Minibinder variants against a Lachnospiraceae LytTR-type protein

The target is an HTH LytTR-type domain-containing protein from Lachnospiraceae, and the sequence used here may be only one domain of it.

Target sequence: MINETESRMVTMKDMSDSGISADEKTLYILLCNASFYLLQVYESLIRYVAHKYGYQTNFLVYENGKEAVFCKDDWMQEVDILVIGWEPGRMKGIEIARAFREDQCQAQILFLGNQKQDIIESYEVNPFYYFIENEVTHKKFELVMKKCFWEIVRSKKNSLQFISNGKIQRVQLELIVYLKVDHRMISITCRDKREILFYDSLKNIEEKIKDDTFMRTHRGYIVNLKYVDYLDKNELFLNTGESIPIARKYKQELVERMMDQEKNILI

Starting binder, a 74-residue minibinder: PSKKEERRQGLKEIINLLESRGVKGKVGDLVSKIDPEKDDPAKYVFKLYLDVKASGVPEDIKQEVEDIVKRVNR

Folding the sequences together gives this model.
Amino acid sequence: MINETESRMVTMKDMSDSGISADEKTLYILLCNASFYLLQVYESLIRYVAHKYGYQTNFLVYENGKEAVFCKDDWMQEVDILVIGWEPGRMKGIEIARAFREDQCQAQILFLGNQKQDIIESYEVNPFYYFIENEVTHKKFELVMKKCFWEIVRSKKNSLQFISNGKIQRVQLELIVYLKVDHRMISITCRDKREILFYDSLKNIEEKIKDDTFMRTHRGYIVNLKYVDYLDKNELFLNTGESIPIARKYKQELVERMMDQEKNILI
Amino acid sequence: PSKKEERRQGLKEIINLLESRGVKGKVGDLVSKIDPEKDDPAKYVFKLYLDVKASGVPEDIKQEVEDIVKRVNR
């Protein structure tokens, strides 16, 4: 019995020829709820595919899925991929995944299961893929992982980074509905109902965001145009049910950009 | 022995096993593409692990491959 491996973190060796340190191409992956040797096989396969496509990986491994759930607060905000076993005789993979989603974990979920009937149940947690262990080939595995990595890296490039409580934090731009000034702080309102506060200025934020869907609409507001339903006089009505002000100074540009964005969005 | 050397020996063992048993189809095609002396052993040990498990080869062959992989996958 290998007790030391039940809850150990496994770290990918840093490869000097890939230019991977501090890069947005670093992937944080948790594997859990399967036998240690099975998790090691999948760790090795994931590392191989990631390296092939220029990614660096860091791994965290919990043979015991309940322990992964118990410890999730230590790492959940950093993990990009959850690989969760779903085998008879163990805790159901759906229960583990549900625990993370209830705490708003947005990691991509990959199940390693044996039963096709469990696939439908898995939809509840919006997994990236459900592998049936005895049916997945290396070609299929590589295809799915390549796509998963691409989606994660694309999402990281589309995020706002800031310092809050002495820690670097990141929020996906697509989740941001709007930002507003709150005294000397910035308040981010997210689609998932989170409200995040940190010290900065809207001027600095405006310069950091390189996404055409974001626009300053008022000295105290930046909005994500994806969430704008319509404009009525000096208020922008959002499809989340909120409204925000628009200053006269910004109104003409806003109308032009809404027209441009609607054309791009409809394609 | 290094991990790489253990995996190369394991790769050779898997290839010899599959060839000696006359394994055909997609697994056989994968085996025919491998140079056991030059190709990266870790790459193909794990590819063969998945593809053999997903194939219709007899269970005793699947078990023999798994045993080799367990030995070289630490």
């Amino acid at each position: 019995m290998i007790n030391e491996t039940e809850s150990r973190m496994v770290t990918m060796k840093d490869m000097s020829d890939s230019g991977i340190s501090a890069d947005e191409k670093t992937l944080y992956i948790l594997l859990c709820n399967a036998s240690f040797y099975l998790l090691q096989v999948y760790e090795s396969l994931i590392r191989y595919v990631a390296h092939k496509y220029g990614y660096q990986t860091n791994f965290l491994v919990y043979e015991n899925g309940k322990e992964a759930v118990f410890c999730k607060d230590d790492w959940m905000q950093e993990v990009d991929i959850l690989v969760i076993g779903w085998e008879p005789g163990r805790m159901k993979g759906i229960e583990i995944a549900r625990a993370f989603r209830e705490d708003q974990c947005q990691a991509q979920i990959l199940f390693l299961g044996n039963q096709k009937q469990d696939i439908i149940e898995s939809y509840e947690v919006n997994p990236f893929y459900y592998f049936i262990e005895n049916e997945v080939t290396h070609k299929k595995f590589e295809l799915v992982m390549k796509k998963c990595f691409w989606e994660i890296v694309r999402s990281k490039k589309n995020s706002l980074q800031f310092i809050s409580n002495g820690k670097i934090q990141r929020v996906q731009l697509e989740l941001i509905v709007y930002l507003k000034v709150d005294h000397r702080m910035i308040s981010i309102t997210c689609r998932d109902k989170r409200e995040i506060l940190f010290y900065d200025s809207l001027k600095n934020i405006e310069e950091k965001i390189k996404d055409d869907t974001f626009m300053r609409t008022h000295r105290g507001y930046i909005v994500n145009l994806k969430y704008v339903d319509y404009l009525d006089k000096n208020e922008l009505f959002l499809n989340t049910g909120e409204s925000i002000p628009i200053a006269r100074k910004y109104k003409q540009e806003l109308v032009e950009r809404m027209m441009d964005q609607e054309k791009n969005i409809l394609i | 022995p290094s991990k790489k050397e253990e995996r190369r020996q394991g790769l050779k063992e898997i290839i010899n096993l599959l060839e000696s048993r006359g394994v055909k189809g997609k697994v056989g095609d994968l085996v025919s593409k491998i140079d056991p002396e030059k190709d990266d052993p870790a790459k193909y040990v794990f590819k063969l692990y998945l593809d053999v498990k997903a194939s219709g080869v007899p269970e005793d062959i699947k078990q023999e491959v798994e045993d080799i992989v367990k030995r070289v996958n630490r």

The site on the target combines a helical face, including Tyr37, Val41, Ser44, Leu45 and Tyr48, with a loop from Glu133 to Thr137 and the helical residues His138 and Phe141 just beyond it. The starting binder meets this surface mainly through helix 3, with further contacts from helices 2 and 4. All structures and binding outcomes described here are computed predictions, not measurements. Each round alters the running best, which at first is the starting binder.

1. The model suggests that E66F leaves affinity for the target lower than before. Binder Glu66, on helix 4, only grazes target Tyr37. Phenylalanine could in principle stack against that ring, but the variant has no reliable predicted placement, so there is no sign that it does. Glu66 stays.

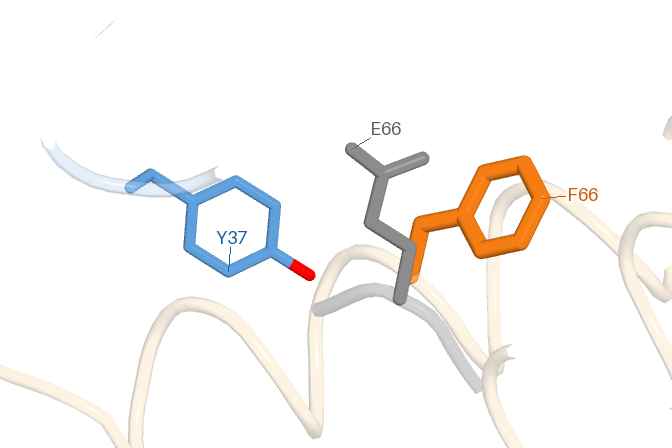
E66F beside target Tyr37, with the old side chain in gray, the new one in orange and target residues in blue. Dashes in these pictures mark polar contacts in a single prediction; the text goes by what most predictions agree on, which may be fewer bonds.

2. The variant with K47H and N73R is predicted to underperform the running best in binding. Binder Lys47, on helix 3, rests against target Tyr48 and His138, while binder Asn73, on helix 4, lightly brushes target Tyr37, Gln40, Val41 and Ser44. With both replaced, the complex becomes uncertain. Histidine may lack lysine's reach, or arginine may crowd the target helix, but the effects cannot be separated. Neither change is kept.

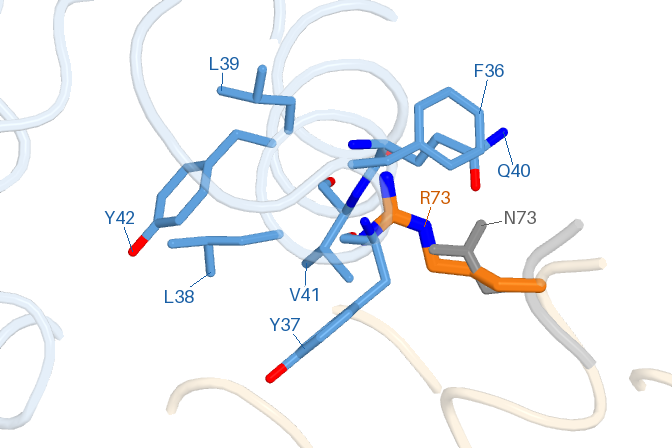
N73R overlaid on the earlier pose, beside target residues Phe36 through Tyr42.

3. Carrying R74Q, the binder is expected to bind about as well as the running best. Neither side chain at this terminal position holds a lasting target contact. Elsewhere, binder Lys43 gains a hydrogen bond to target Tyr48, while binder Leu50 leaves target Phe141 and binder Lys53 loses its salt bridge to target Glu133. These shifts may offset one another, and Arg74 stays.

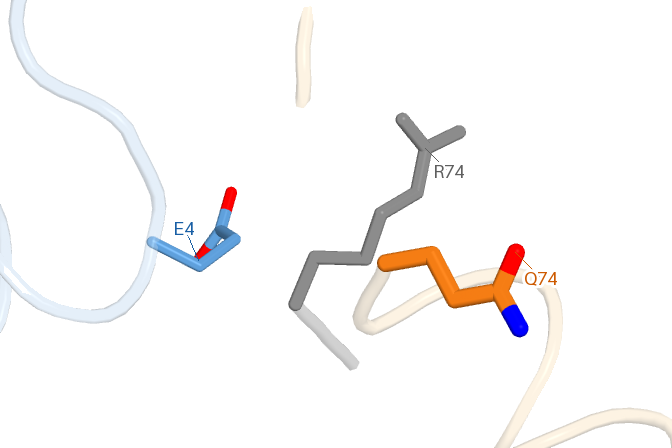
R74Q near target Glu4, with the old binder overlaid on the new pose.

4. A54Q is computed to be unfavorable for binding. Binder Ala54, on helix 3, sits against Glu135 in the target loop, and the glutamine variant cannot be placed with confidence. A likely reading is that a methyl group fits this close approach and a longer side chain does not. The change is dropped.

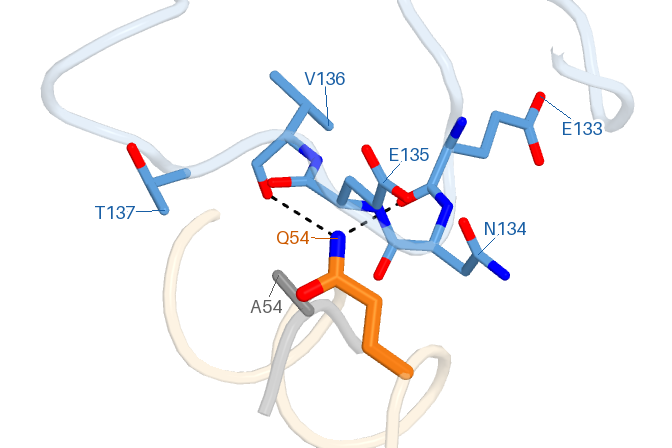
A54Q beside the target loop from Glu133 to Thr137.

5. As far as modelled binding goes, L50M together with R74S is detrimental. Binder Leu50, on helix 3, nestles among target Tyr42, Leu45, Thr137, His138 and Phe141, whereas binder Arg74 has no stable partner. The variant yields no dependable complex. Flexible methionine may fill this largely hydrophobic patch less well than branched leucine, although the round does not isolate that change. Both are set aside.

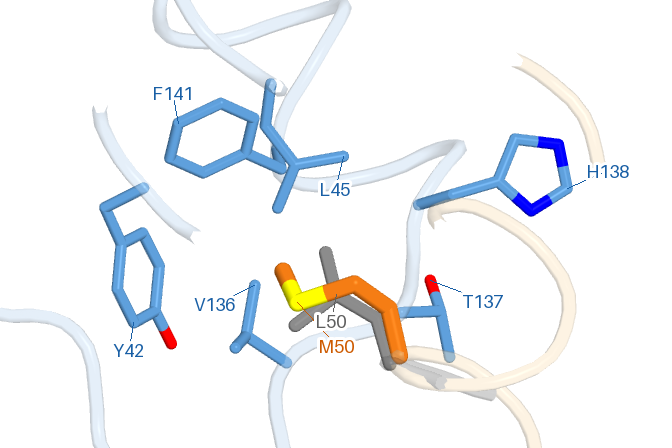
L50M overlaid on the earlier pose, among target Tyr42, Leu45, Val136, Thr137, His138 and Phe141.

6. The model indicates that D51H lowers affinity. Binder Asp51, on helix 3, lies against target Thr137 and His138 and hydrogen bonds to both the backbone and the side chain of the latter. With histidine, no trustworthy arrangement emerges. The bulkier, mostly neutral ring probably cannot reproduce the bonds of a compact carboxylate, so Asp51 remains.

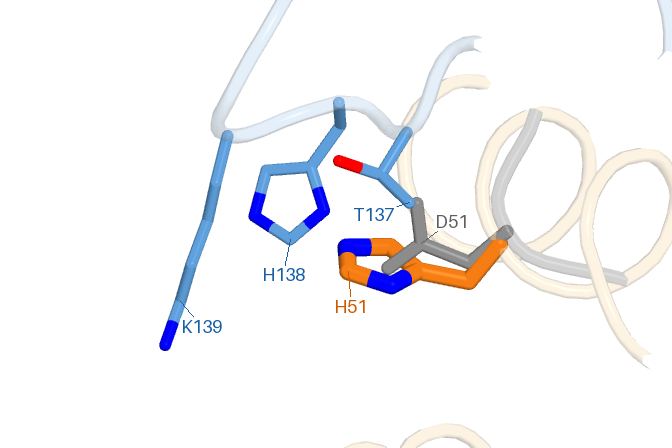
D51H overlaid on the earlier pose, beside target Thr137, His138 and Lys139.

7. The V69Y variant's predicted binding falls short of the running best. Binder Val69, on helix 4, makes only glancing contact with target Val41. Tyrosine offers more surface, yet the model no longer settles on a binding mode, perhaps because the ring is too large for the space. Val69 is retained.

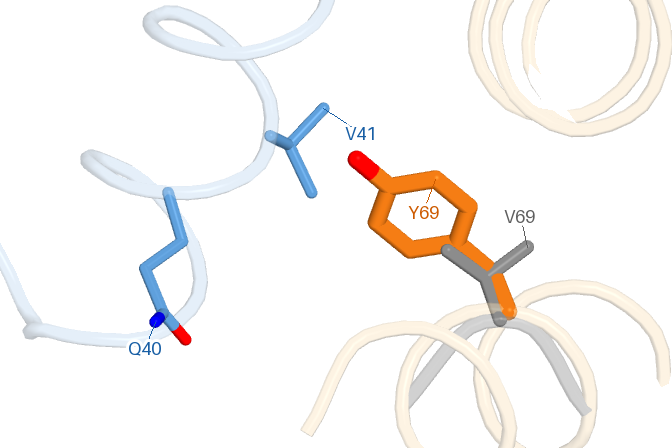
V69Y overlaid on the earlier pose, near target Gln40 and Val41.

8. Carrying K53S and A54R, the design is expected to be a weaker binder than the running best. On helix 3, binder Lys53 forms a salt bridge with target Glu133, and binder Ala54 meets target Glu135. Arginine might seem suited to this acidic loop, but the variant's placement is unreliable. Added bulk, the loss of the lysine, or both could be responsible. Neither change carries forward.

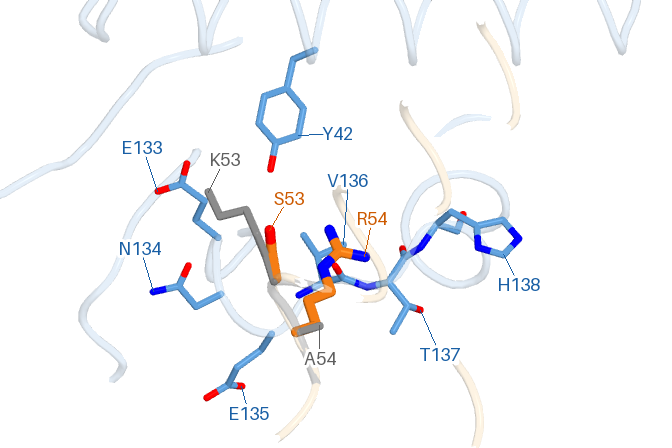
K53S and A54R overlaid on the earlier pose, with target Tyr42 and Glu133 through His138.

9. A54T is predicted to be unfavorable for binding. The contact between binder Ala54 and target Glu135 again gives way to an uncertain complex. Threonine is only modestly larger, which supports the idea of little room here, though its branched side chain also suits a helix less well. Ala54 stays.

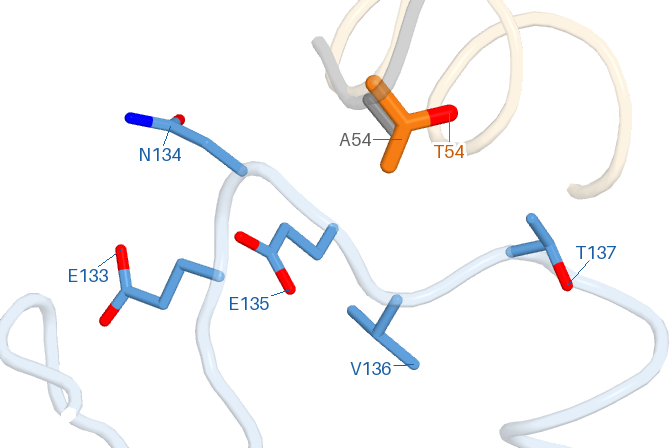
A54T beside target residues Glu133 through Thr137.

10. For computed binding to the target, L30K is neutral. Binder Leu30, on helix 2, leans on target His138, while the lysine variant adopts a different pose in which the new side chain just reaches target Glu262. Because the binder moves, the tie says little about which residue suits the original contact. The running best is unchanged.

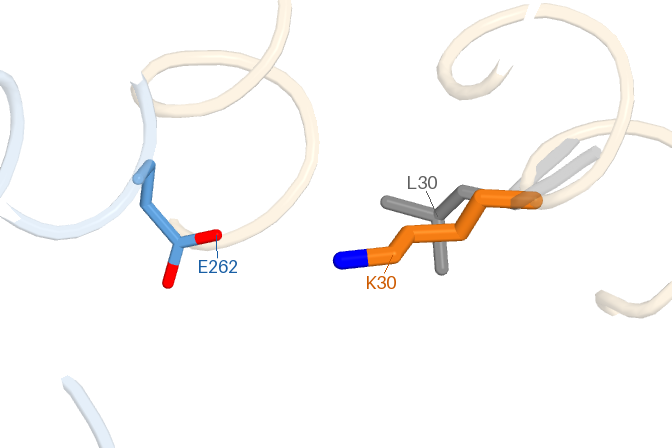
L30K near target Glu262, with the old binder overlaid on the new pose.

11. The model suggests that D51P leaves affinity lower than before. Proline removes the carboxylate through which binder Asp51 engages target His138, and no convincing complex results. It also lacks a backbone amide hydrogen and may distort helix 3. The missing carboxylate is a plausible cause shared with D51H, and the change is discarded.

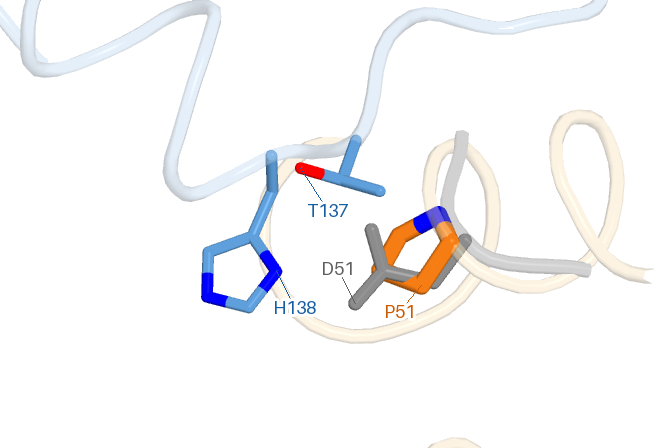
D51P overlaid on the earlier pose, beside target Thr137 and His138.

12. The variant with L30H and K53L underperforms the running best in modelled binding. Beforehand, binder Leu30 touches target His138 and binder Lys53 pairs with target Glu133. Afterward, the binder's position is unresolved. Leucine cannot form a salt bridge and histidine makes position 30 more polar, so either could contribute. Both changes are dropped.

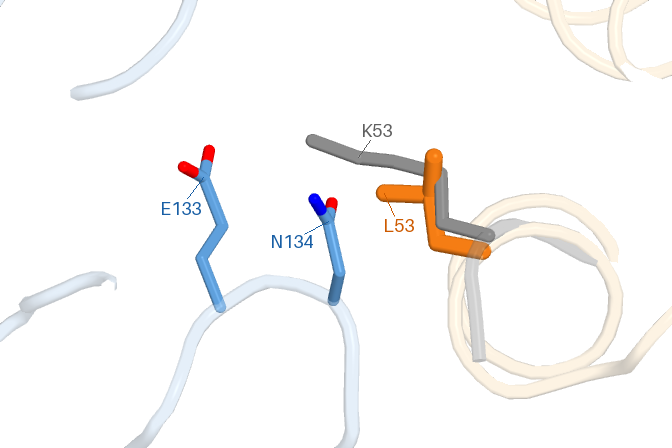
K53L overlaid on the earlier pose, near target Glu133 and Asn134.

13. Carrying K4E, the design is predicted to be a stronger binder than the running best. Binder position 4, on helix 1, has no persistent target contact as lysine or as glutamate. The only contact difference is that binder Leu50 no longer meets target Tyr42, which does not explain the gain. An effect on the binder's own charge balance or helix stability is possible. The K4E variant becomes the running best.

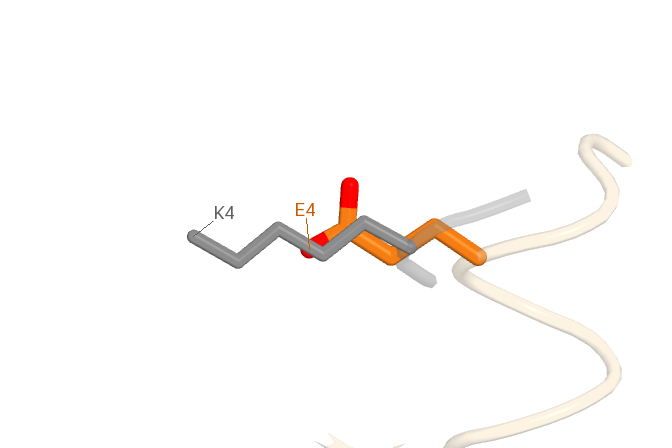
K4E, with no target residue close enough to be drawn.

14. K33E together with Y49F is computed to be favorable for binding. On helix 3, binder Tyr49 contacts target Val41, whereas Phe49 also reaches target Tyr37 and Leu38. Binder Glu66 now lies against target Tyr37 and hydrogen bonds to it, while binder Leu50 loses contact with target His138. Removing the hydroxyl may let the ring settle further into this nonpolar patch. Binder position 33, on helix 2, has no steady partner before or after, but its lysine lies near target Lys139 in the starting complex, so the charge reversal could also help. Both changes join the running best.

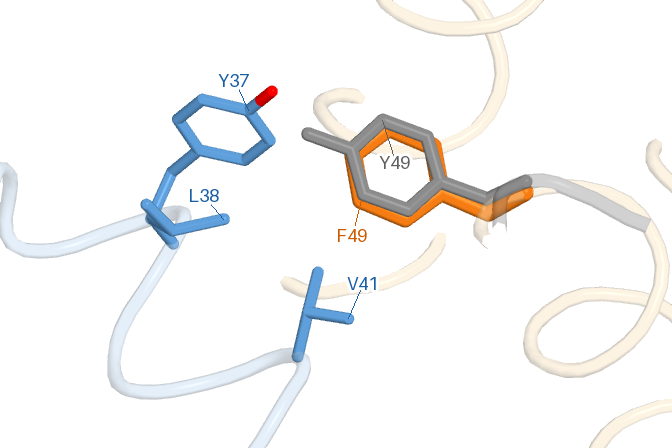
Y49F beside target Tyr37, Leu38 and Val41.

15. As far as predicted binding goes, F46Q with K53L is strongly detrimental. Binder Phe46, on helix 3, covers target Val41, Ser44 and Leu45, and binder Lys53 pairs with target Glu133. The variant binds in a different pose, with Gln46 hydrogen bonding to target Ser44 and binder Leu53 lying against target Ser44, Leu45 and Tyr48. The leucine may favor that helical face over the acidic loop, but neither change is tested alone. Neither is kept.

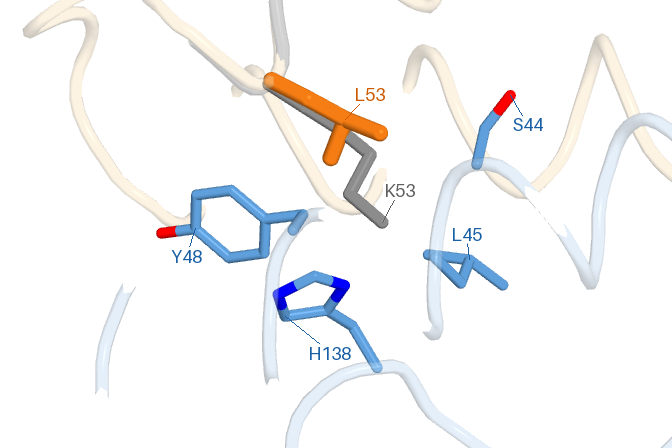
K53L with target Ser44, Leu45, Tyr48 and His138, the old binder overlaid on the new pose.

16. The model suggests that F46S leaves affinity far higher than before. Binder Ser46 gives up the ring's contact with target Ser44, keeps those with target Val41 and Leu45, and adds a hydrogen bond to the backbone of that valine. A small hydroxyl-bearing side chain probably lets the helices fit more closely. The longer glutamine of the previous round bonds elsewhere, though K53L clouds that comparison. F46S enters the running best.

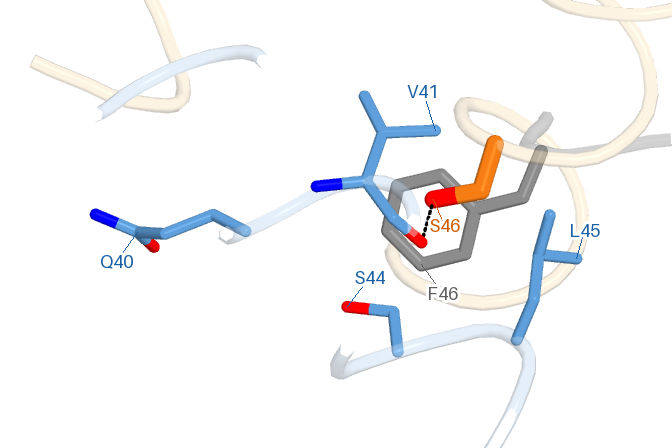
F46S beside target Gln40, Val41, Ser44 and Leu45.

17. The K43F variant's predicted binding parallels the running best. Binder Lys43, on helix 3, lies along target Tyr48, and phenylalanine keeps that contact while adding target Leu45. However, binder Leu30, Lys47 and Asp51 lose their packing against target His138, Tyr48 and Thr137, respectively. The local gain appears to be cancelled by these losses, and Lys43 stays.

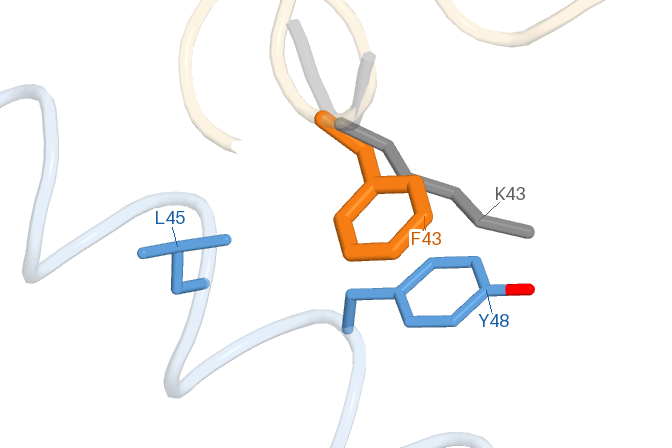
K43F beside target Leu45 and Tyr48.

The best design overall carries K4E, K33E, F46S and Y49F. It is predicted to bind far better than the starting binder, and its interface is modelled with confidence.

Final sequence: PSKEEERRQGLKEIINLLESRGVKGKVGDLVSEIDPEKDDPAKYVSKLFLDVKASGVPEDIKQEVEDIVKRVNR

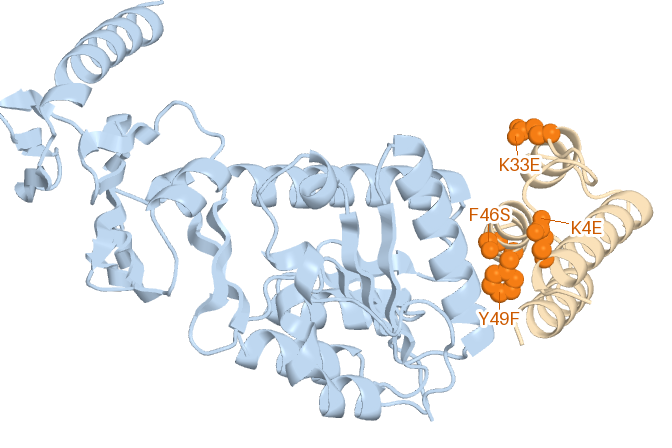
The final complex, with the target in pale blue, the binder in pale orange and side chains that differ from the start as orange spheres.

The predictions favor an interface carried by binder helix 3. At position 46 they prefer a small serine that bonds to the backbone of target Val41, the clearest gain from a single change. Phenylalanine at 49 suits target Tyr37, Leu38 and Val41, though its benefit is seen only alongside K33E. Leucine at 50 fills the patch around target Tyr42, Leu45 and Phe141, aspartate at 51 hydrogen bonds to target His138, and alanine at 54 fits against target Glu135.

Around this core, binder Lys43 and Lys47 rest on target Tyr48, and binder Leu30 meets target His138. Binder Glu66, Lys70 and Asn73 gather around target Tyr37, while binder Arg7 and Asn73 hydrogen bond to target Gln40. The favored design also has glutamates at binder positions 4 and 33, neither with a steady target contact.

On the binder, the predictions argue against replacing Asp51, enlarging Ala54, or adding aromatic bulk at 66 or 69. Every paired change that removes Lys53 also fares worse, although its salt bridge is absent from the final interface. Overall, they favor side chains that fit closely and keep specific hydrogen bonds over those that simply add hydrophobic surface.